# A nanobody against a DUF6894 domain protein

The target was a DUF6894 domain-containing protein from Hyphomicrobiales.

Target sequence: MPRYFFHARVDGDLIPDREGFELRDADQAWRAATAVAVDLVEGESAGVALSIVIVVDDGAGNIVLEMPVSEAIASLDCPPRSN

Starting nanobody (both chains numbered sequentially): QVQLVESGGGVVQPGRSLRLSCAASGSNFMLLRMGWYRQAPGKQRELVASIRVAVGRINYADSVKGRFTISRDNSKNTMYLQMNSLKPEDTAVYYCYARVLVVDDNGYIVRYNYWGQGTQVTVSS

Here is the predicted structure of the unmutated complex.
Amino acid sequence: MPRYFFHARVDGDLIPDREGFELRDADQAWRAATAVAVDLVEGESAGVALSIVIVVDDGAGNIVLEMPVSEAIASLDCPPRSN
Amino acid sequence: QVQLVESGGGVVQPGRSLRLSCAASGSNFMLLRMGWYRQAPGKQRELVASIRVAVGRINYADSVKGRFTISRDNSKNTMYLQMNSLKPEDTAVYYCYARVLVVDDNGYIVRYNYWGQGTQVTVSS
Repeated sequence: MPRYFFHARVDGDLIPDREGFELRDADQAWRAATAVAVDLVEGESAGVALSIVIVVDDGAGNIVLEMPVSEAIASLDCPPRSN
Repeated sequence: QVQLVESGGGVVQPGRSLRLSCAASGSNFMLLRMGWYRQAPGKQRELVASIRVAVGRINYADSVKGRFTISRDNSKNTMYLQMNSLKPEDTAVYYCYARVLVVDDNGYIVRYNYWGQGTQVTVSS
């Protein structure tokens, strides 16, 4: 089962995940990153999310996804499909 | 399992300083919310200071604001509490606390709470 590492980048400074988690595939990594983003900003003002990016890699040097927390939160509000 | 190990407690005179440390070790957990609680004899455990690392949110109890400073070294998974201008009212067992996120193989998060065993701080003449 692949292992994914969930780092938080805050204003360019990385908070590393040195241990990682075993997940079935990148779709589950995407779901986990979204859930982590929501948990990170729970109870905070909307502006706090602007400085945080969740970076997920596969431990082989490949970035699987980069998720700006502000964009993760915005996507959960079901934004309009047009523009 | 996550283990939290406190150190730095002791006996000091009023007005002096101590620095508490909490080293976190264990399996694959994200340590993004941590804090210090304290419990004096005959009282309920109370929050002293908390830190939400990625968000940068730090909270202090009113009774310690301006005197205590919480910080974290992410490279060492270690949290600190700098306690200045100590008063007899600060006498208590100080506990490290962490709320840890674990990601399961289906991509859902699970939250666990961990406590240290506590370190005694005594402020007396």

All structures and binding outcomes described here were predicted by computer rather than measured.

## CDR1 and CDR3 along the target helix

The first mutation was Leu32 to Asn, in CDR1, where the leucine lay against target Leu40. The mutant ranked level with the template, the best design so far, and was not kept. Asn32 found no lasting partner, but binder Asn28 gained hydrogen bonds to target Asp17 and the Phe6 backbone, perhaps offsetting the lost packing.

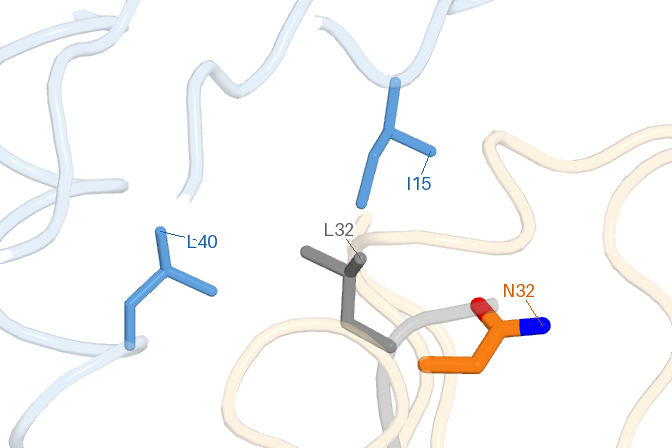
Leu32 to Asn near target Ile15 and Leu40, with the old side chain gray, the new one orange and target residues blue. Only one of the repeated predictions is pictured each time, with dashes for its possible hydrogen bonds; the text goes by what most predictions agree on, which may be fewer bonds.

In CDR3, Val103, which touched target Phe21, Leu23 and Ala32, was changed to Leu. This mutant was superior by the score and became the template. The nanobody shifted: Leu103 reached target Met1 and Gln28, binder Asn28 engaged target Glu22, and binder Met30 met target Phe6. The gain may have come from the new pose as a whole.

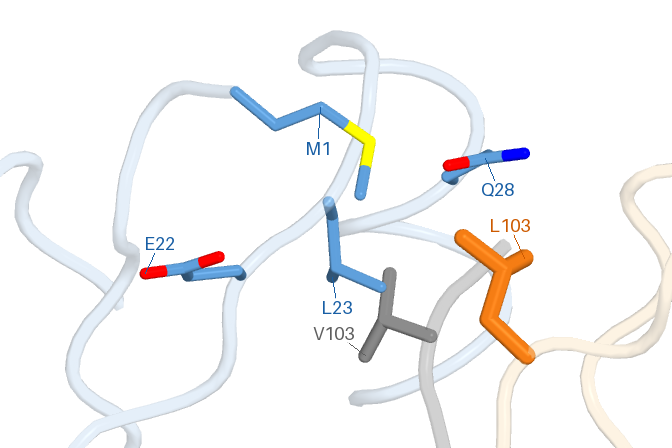
Val103 to Leu near target Met1, Glu22, Leu23 and Gln28, with the old binder laid onto the new pose.

Leu101 to Arg altered a CDR3 residue now resting on target Phe21 and the helix residues Ala32 and Ala35. The mutant ranked far lower. Arginine retained only Ala35, and binder Arg111 lost its salt bridge to target Asp39. A long, charged side chain probably suited this nonpolar patch poorly.

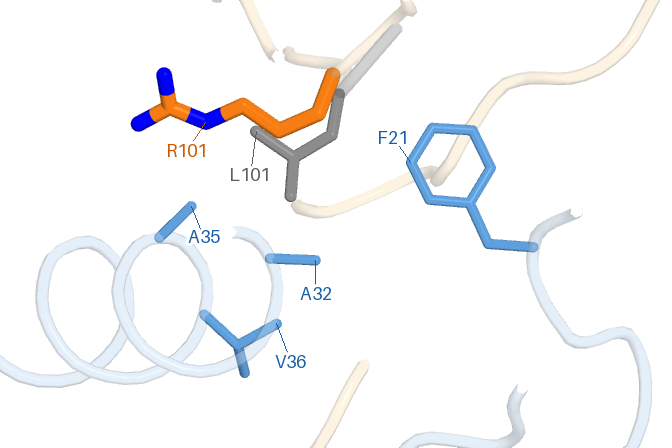
Leu101 to Arg beside target Phe21, Ala32, Ala35 and Val36.

Arg99, also in CDR3, formed salt bridges with target Asp39 and Glu42 and was mutated to Asn. By the score, the result was greatly inferior. Asn99 held no steady contact, the pose moved, and binder Asn28 left target Phe21 and Glu22. Short and neutral, asparagine presumably could not anchor the loop to the acidic pair.

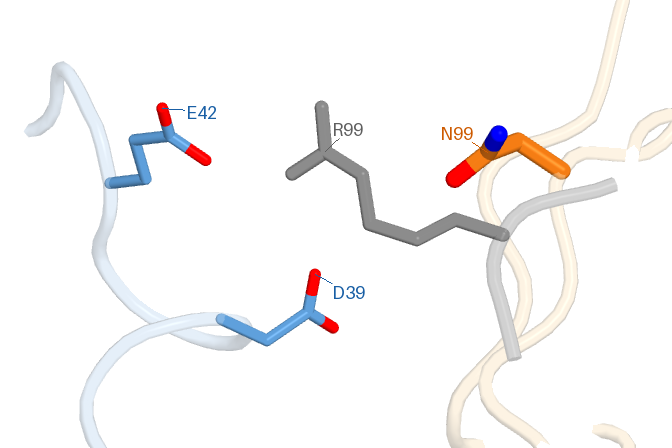
Arg99 to Asn with target Asp39 and Glu42.

The next mutant carried Ile109 to Lys, at a CDR3 position that lay against target Arg31 and Ala32. It fell far below the template. Lys109 touched target Ala35 instead, and binder Leu103 lost target Met1. Giving up branched nonpolar packing and bringing a positive charge near the target's arginine may both have been costly.

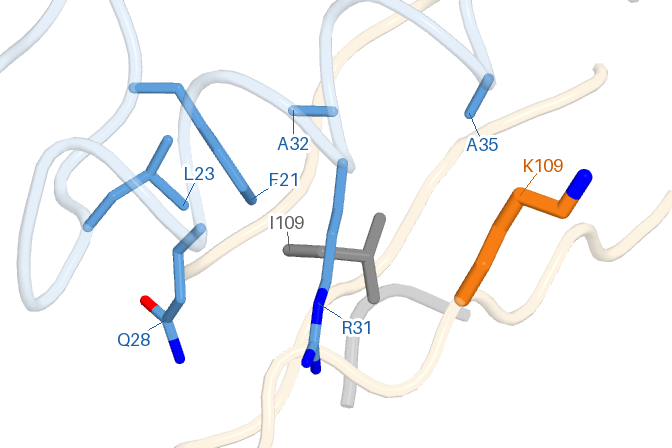
Ile109 to Lys among target Phe21, Leu23, Gln28, Arg31, Ala32 and Ala35.

## Around target Phe21

Asn28 in CDR1 was changed to Ile. It had packed against target Phe21 and Glu22 and hydrogen-bonded to the Glu22 backbone. The ranking dropped sharply. Ile28 made no stable contact, and binder Leu101 lost target Phe21 and Ala32. An isoleucine side chain cannot hydrogen-bond, so the mutation likely released a tether to this target loop.

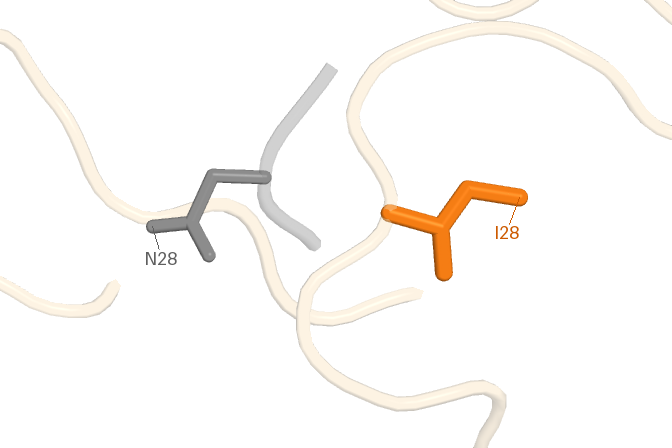
Asn28 to Ile, with the old binder laid onto the new pose and no target residue near enough to draw.

Met30 to Val shortened a CDR1 side chain that spanned target Phe6, Phe21 and Val36. The mutant was inferior by the score. Val30 kept only Phe21, which suggested that methionine's length and flexibility were needed to reach across this hydrophobic surface.

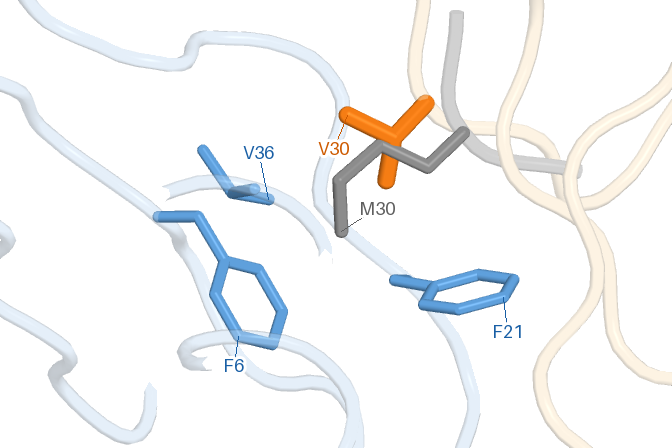
Met30 to Val with target Phe6, Phe21 and Val36.

Leu101, seated on target Phe21, Ala32 and Ala35, was next mutated to Trp. This mutant ranked much lower than the template. Tryptophan kept those partners and added target Leu23, but binder Asn28 lost its hold on target Phe21 and Glu22. Together with the arginine mutant, this implied that the site preferred a nonpolar side chain of moderate size.

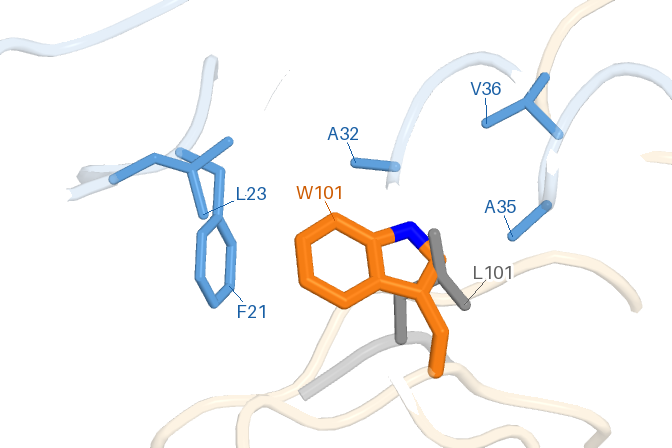
Leu101 to Trp among target Phe21, Leu23, Ala32, Ala35 and Val36.

## Around target Val36 and Asp39

Arg111 to Asp reversed the charge of a CDR3 residue that paired with target Asp39 and Glu42. The score was essentially unchanged, and the template stayed. Asp111 had no regular partner, while binder Arg52 and Arg57 gained packing on target Gly43 and Glu44, respectively. The lost salt bridges were apparently dispensable, perhaps because binder Arg99 served the same acids.

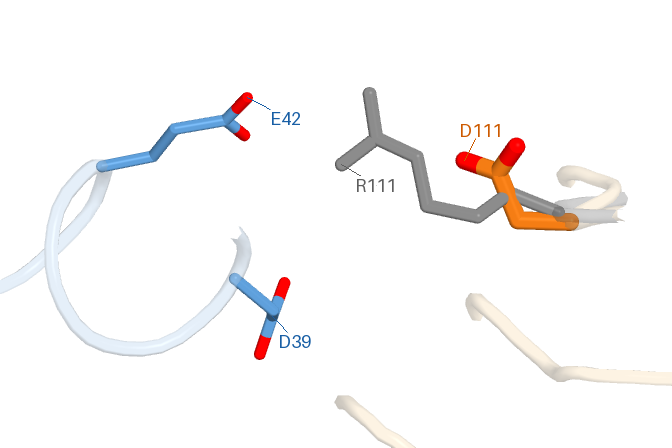
Arg111 to Asp with target Asp39 and Glu42.

Leu32 of CDR1, which in this template lay on target Val36 and Asp39, was replaced with Met. The mutant proved far inferior by the score. Met32 did not settle on the target, the nanobody moved, and binder Asn28 lost target Phe21 and Glu22. Since asparagine had been tolerated here in the starting pose, the cost may have lain in disturbing the newer pose.

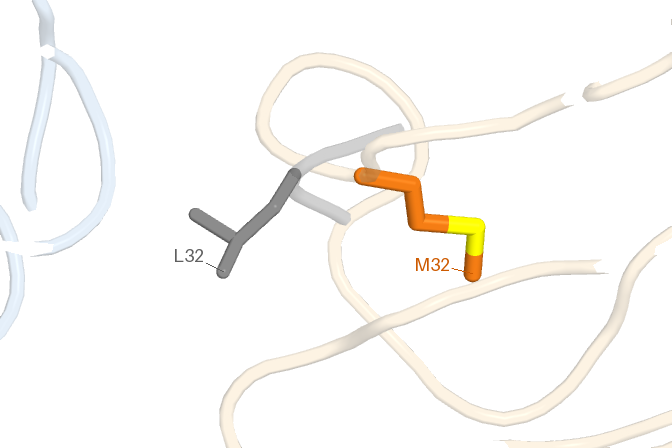
Leu32 to Met, with the old binder laid onto the new pose and no target residue within drawing range.

In CDR2, Ala54 only grazed target Ala8, Ile15, Val36 and Leu40, and it was mutated to Thr. The mutant ranked higher and was adopted as the template. Thr54 packed against target Val36, although binder Met30 gave up that contact. The slightly larger, branched side chain probably filled space that alanine had left open.

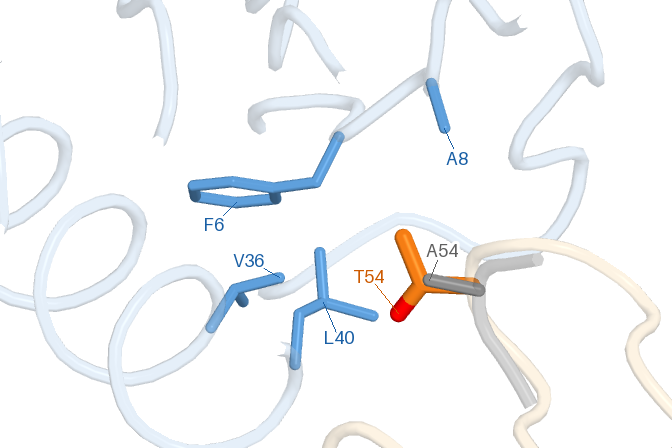
Ala54 to Thr beside target Phe6, Ala8, Val36 and Leu40.

Leu32 to Met was then made in the new template, where the leucine still touched target Val36 and Asp39. It ranked far lower here too. Met32 lacked a steady contact and the pose changed, separating binder Asn28 from target Glu22 and binder Met30 from target Phe6. The repeat suggested that leucine's branched shape supported this pose in a way methionine's longer chain did not.

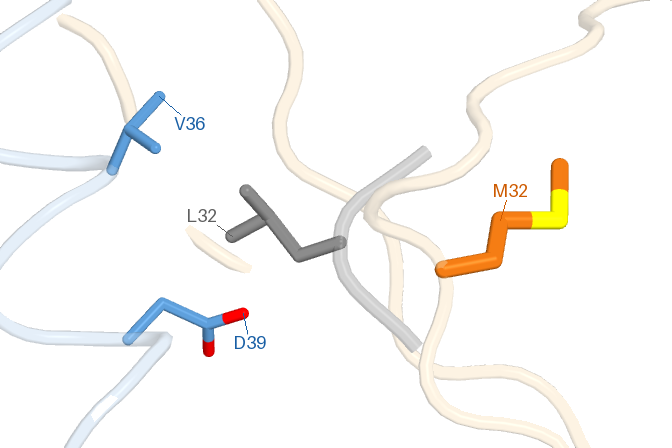
Leu32 to Met with target Val36 and Asp39.

## CDR2 and neighboring loop positions

Thr54 to Val swapped a hydroxyl for a methyl group at the CDR2 position touching target Val36. Mutant and template were comparable by the score, and threonine was retained. Valine made the same contact, so the benefit over alanine probably came from size and shape rather than the hydroxyl.

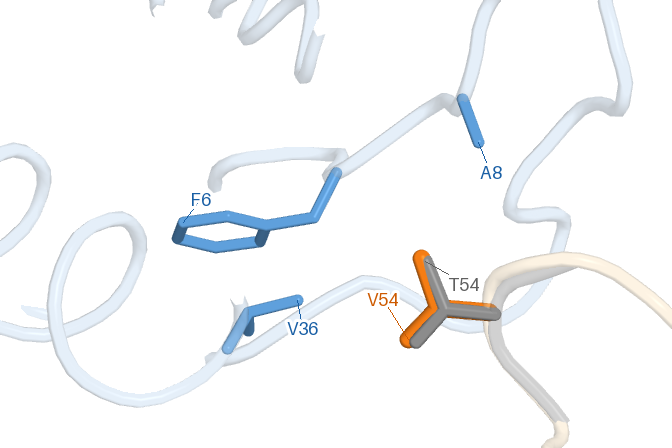
Thr54 to Val beside target Phe6, Ala8 and Val36.

Val102, a CDR3 residue that just brushed target Phe21, was changed to Ile. The ranking hardly moved, and the mutation was dropped. Ile102 was equally marginal to the interface, so its extra carbon seemed to have little to pack against.

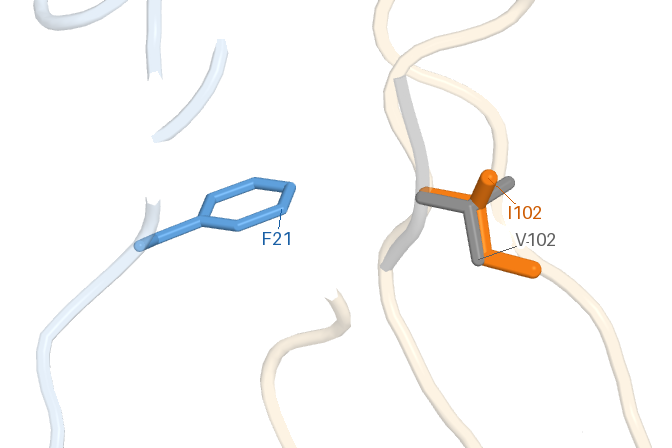
Val102 to Ile near target Phe21.

Val55 to Ile enlarged a CDR2 side chain nestled against target Val10, Leu40 and Ile52. This mutant ranked alongside the template without replacing it. Isoleucine kept the same partners, though binder Leu32 lost target Val36. The hydrophobic patch appeared to accept either branched residue.

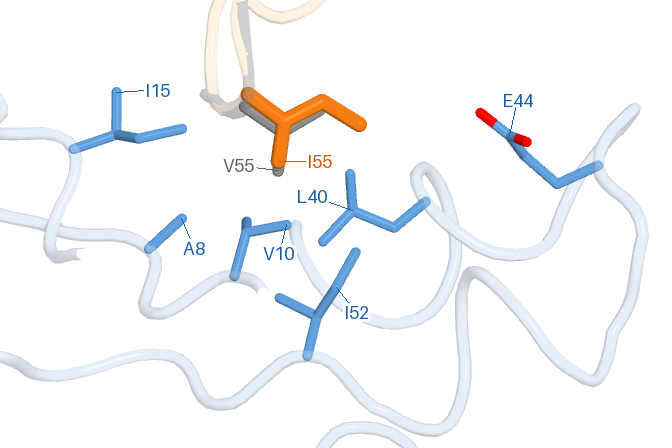
Val55 to Ile among target Ala8, Val10, Ile15, Leu40, Glu44 and Ile52.

Leu103 in CDR3, in contact with target Met1 and Gln28, was returned to Val. The score showed no real difference, and leucine stayed. Val103 packed against target Phe21 instead. Leucine's earlier advantage thus seemed to depend on context; with Thr54 present either residue served, and the contacts did not establish why.

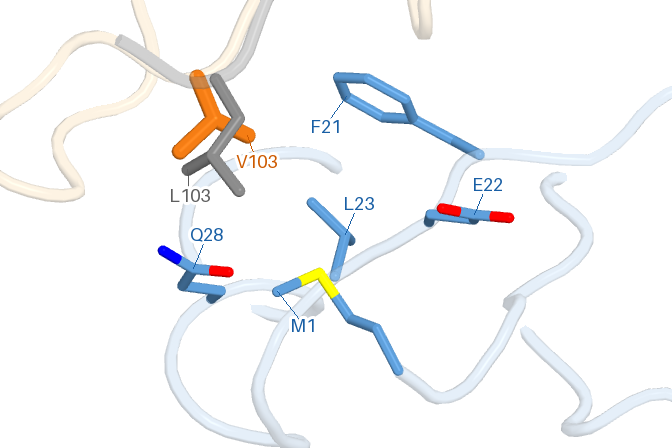
Leu103 to Val near target Met1, Phe21, Glu22, Leu23 and Gln28.

Phe29 of CDR1 lay at the fringe of target Gly20 and Phe21 and was mutated to Asp. The mutant ranked about equally and was not carried forward. Asp29 also only skimmed those residues. Tolerance of so large a chemical change suggested that this side chain contributed little to the interface.

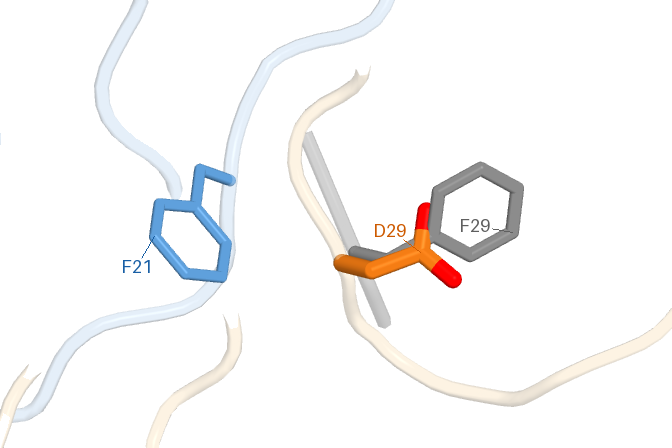
Phe29 to Asp near target Phe21.

## The acidic end of the helix

Arg33 to Val replaced a CDR1 side chain that formed a salt bridge with target Asp39 and hydrogen bonds to the Asp39 and Glu42 backbone. The mutant was neither superior nor inferior by the score, leaving the template in place. Val33 scarcely reached Asp39, but binder Arg52 formed a new salt bridge to it, possibly compensating.

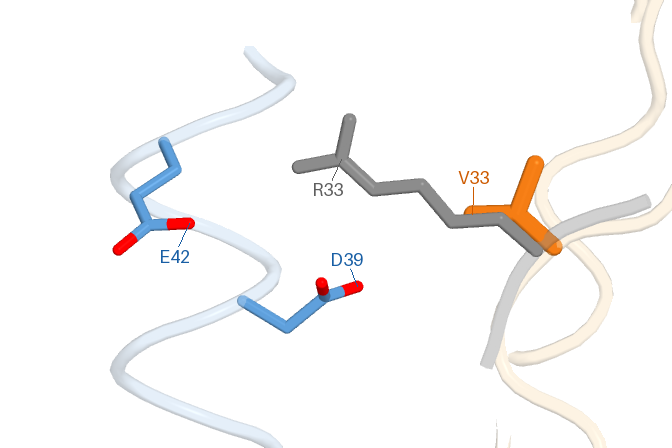
Arg33 to Val with target Asp39 and Glu42.

Arg111 in CDR3, paired with target Asp39 and Glu42, was changed to Tyr. This mutant held roughly the template's rank and was not adopted. Tyr111 packed against target Ala35 and hydrogen-bonded to its backbone, while binder Arg52 again bridged to Asp39. As with aspartate, the outcome suggested that this position did not need a positive charge.

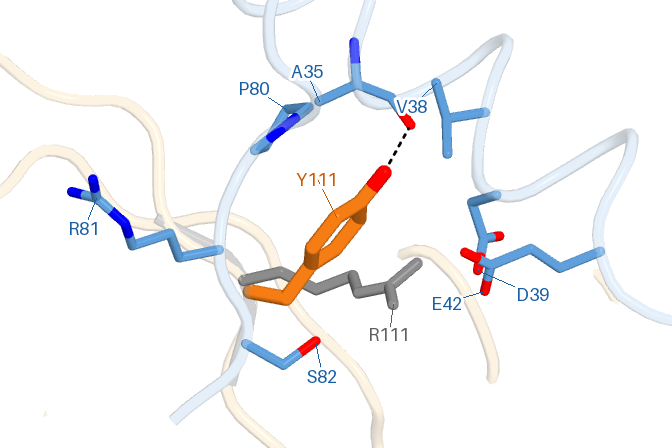
Arg111 to Tyr near target Ala35, Val38, Asp39 and Glu42.

## What the target wants from a binder

The best design carried Ala54 to Thr and Val103 to Leu. It ranked far higher than the starting nanobody, and its interface was predicted with confidence.

Final sequence: QVQLVESGGGVVQPGRSLRLSCAASGSNFMLLRMGWYRQAPGKQRELVASIRVTVGRINYADSVKGRFTISRDNSKNTMYLQMNSLKPEDTAVYYCYARVLVLDDNGYIVRYNYWGQGTQVTVSS

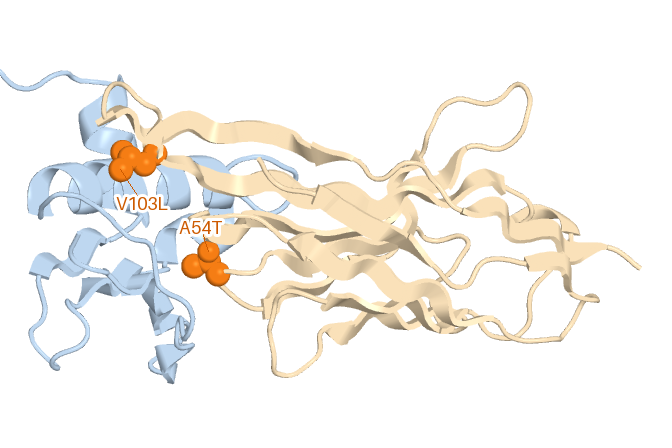
The final complex, with the target pale blue, the binder pale orange and the side chains that differ from the start as orange spheres.

The predictions favored nonpolar side chains of matched size over the target's helix and nearby Phe21: binder Leu101 on Phe21, Ala32 and Ala35, Ile109 on Arg31 and Ala32, Leu32 on Val36 and Asp39, and the long Met30 on Phe6 and Phe21. Binder position 54 suited a small branched residue, Thr or Val, against target Val36. Positions 55 and 103 each accepted either of the branched nonpolar residues tried in the final template.

The polar anchors the predictions favored were binder Asn28, hydrogen-bonded to the target's Glu22 backbone, and binder Arg99, paired with target Asp39 and Glu42. Binder Arg33 and Arg111 could each be replaced singly, and positions 29 and 102 tolerated the changes tried.

The changes to avoid, by these predictions, were a positive charge at binder position 101 or 109, a bulky ring at 101, a shorter residue at 30, methionine at 32, and loss of either polar anchor.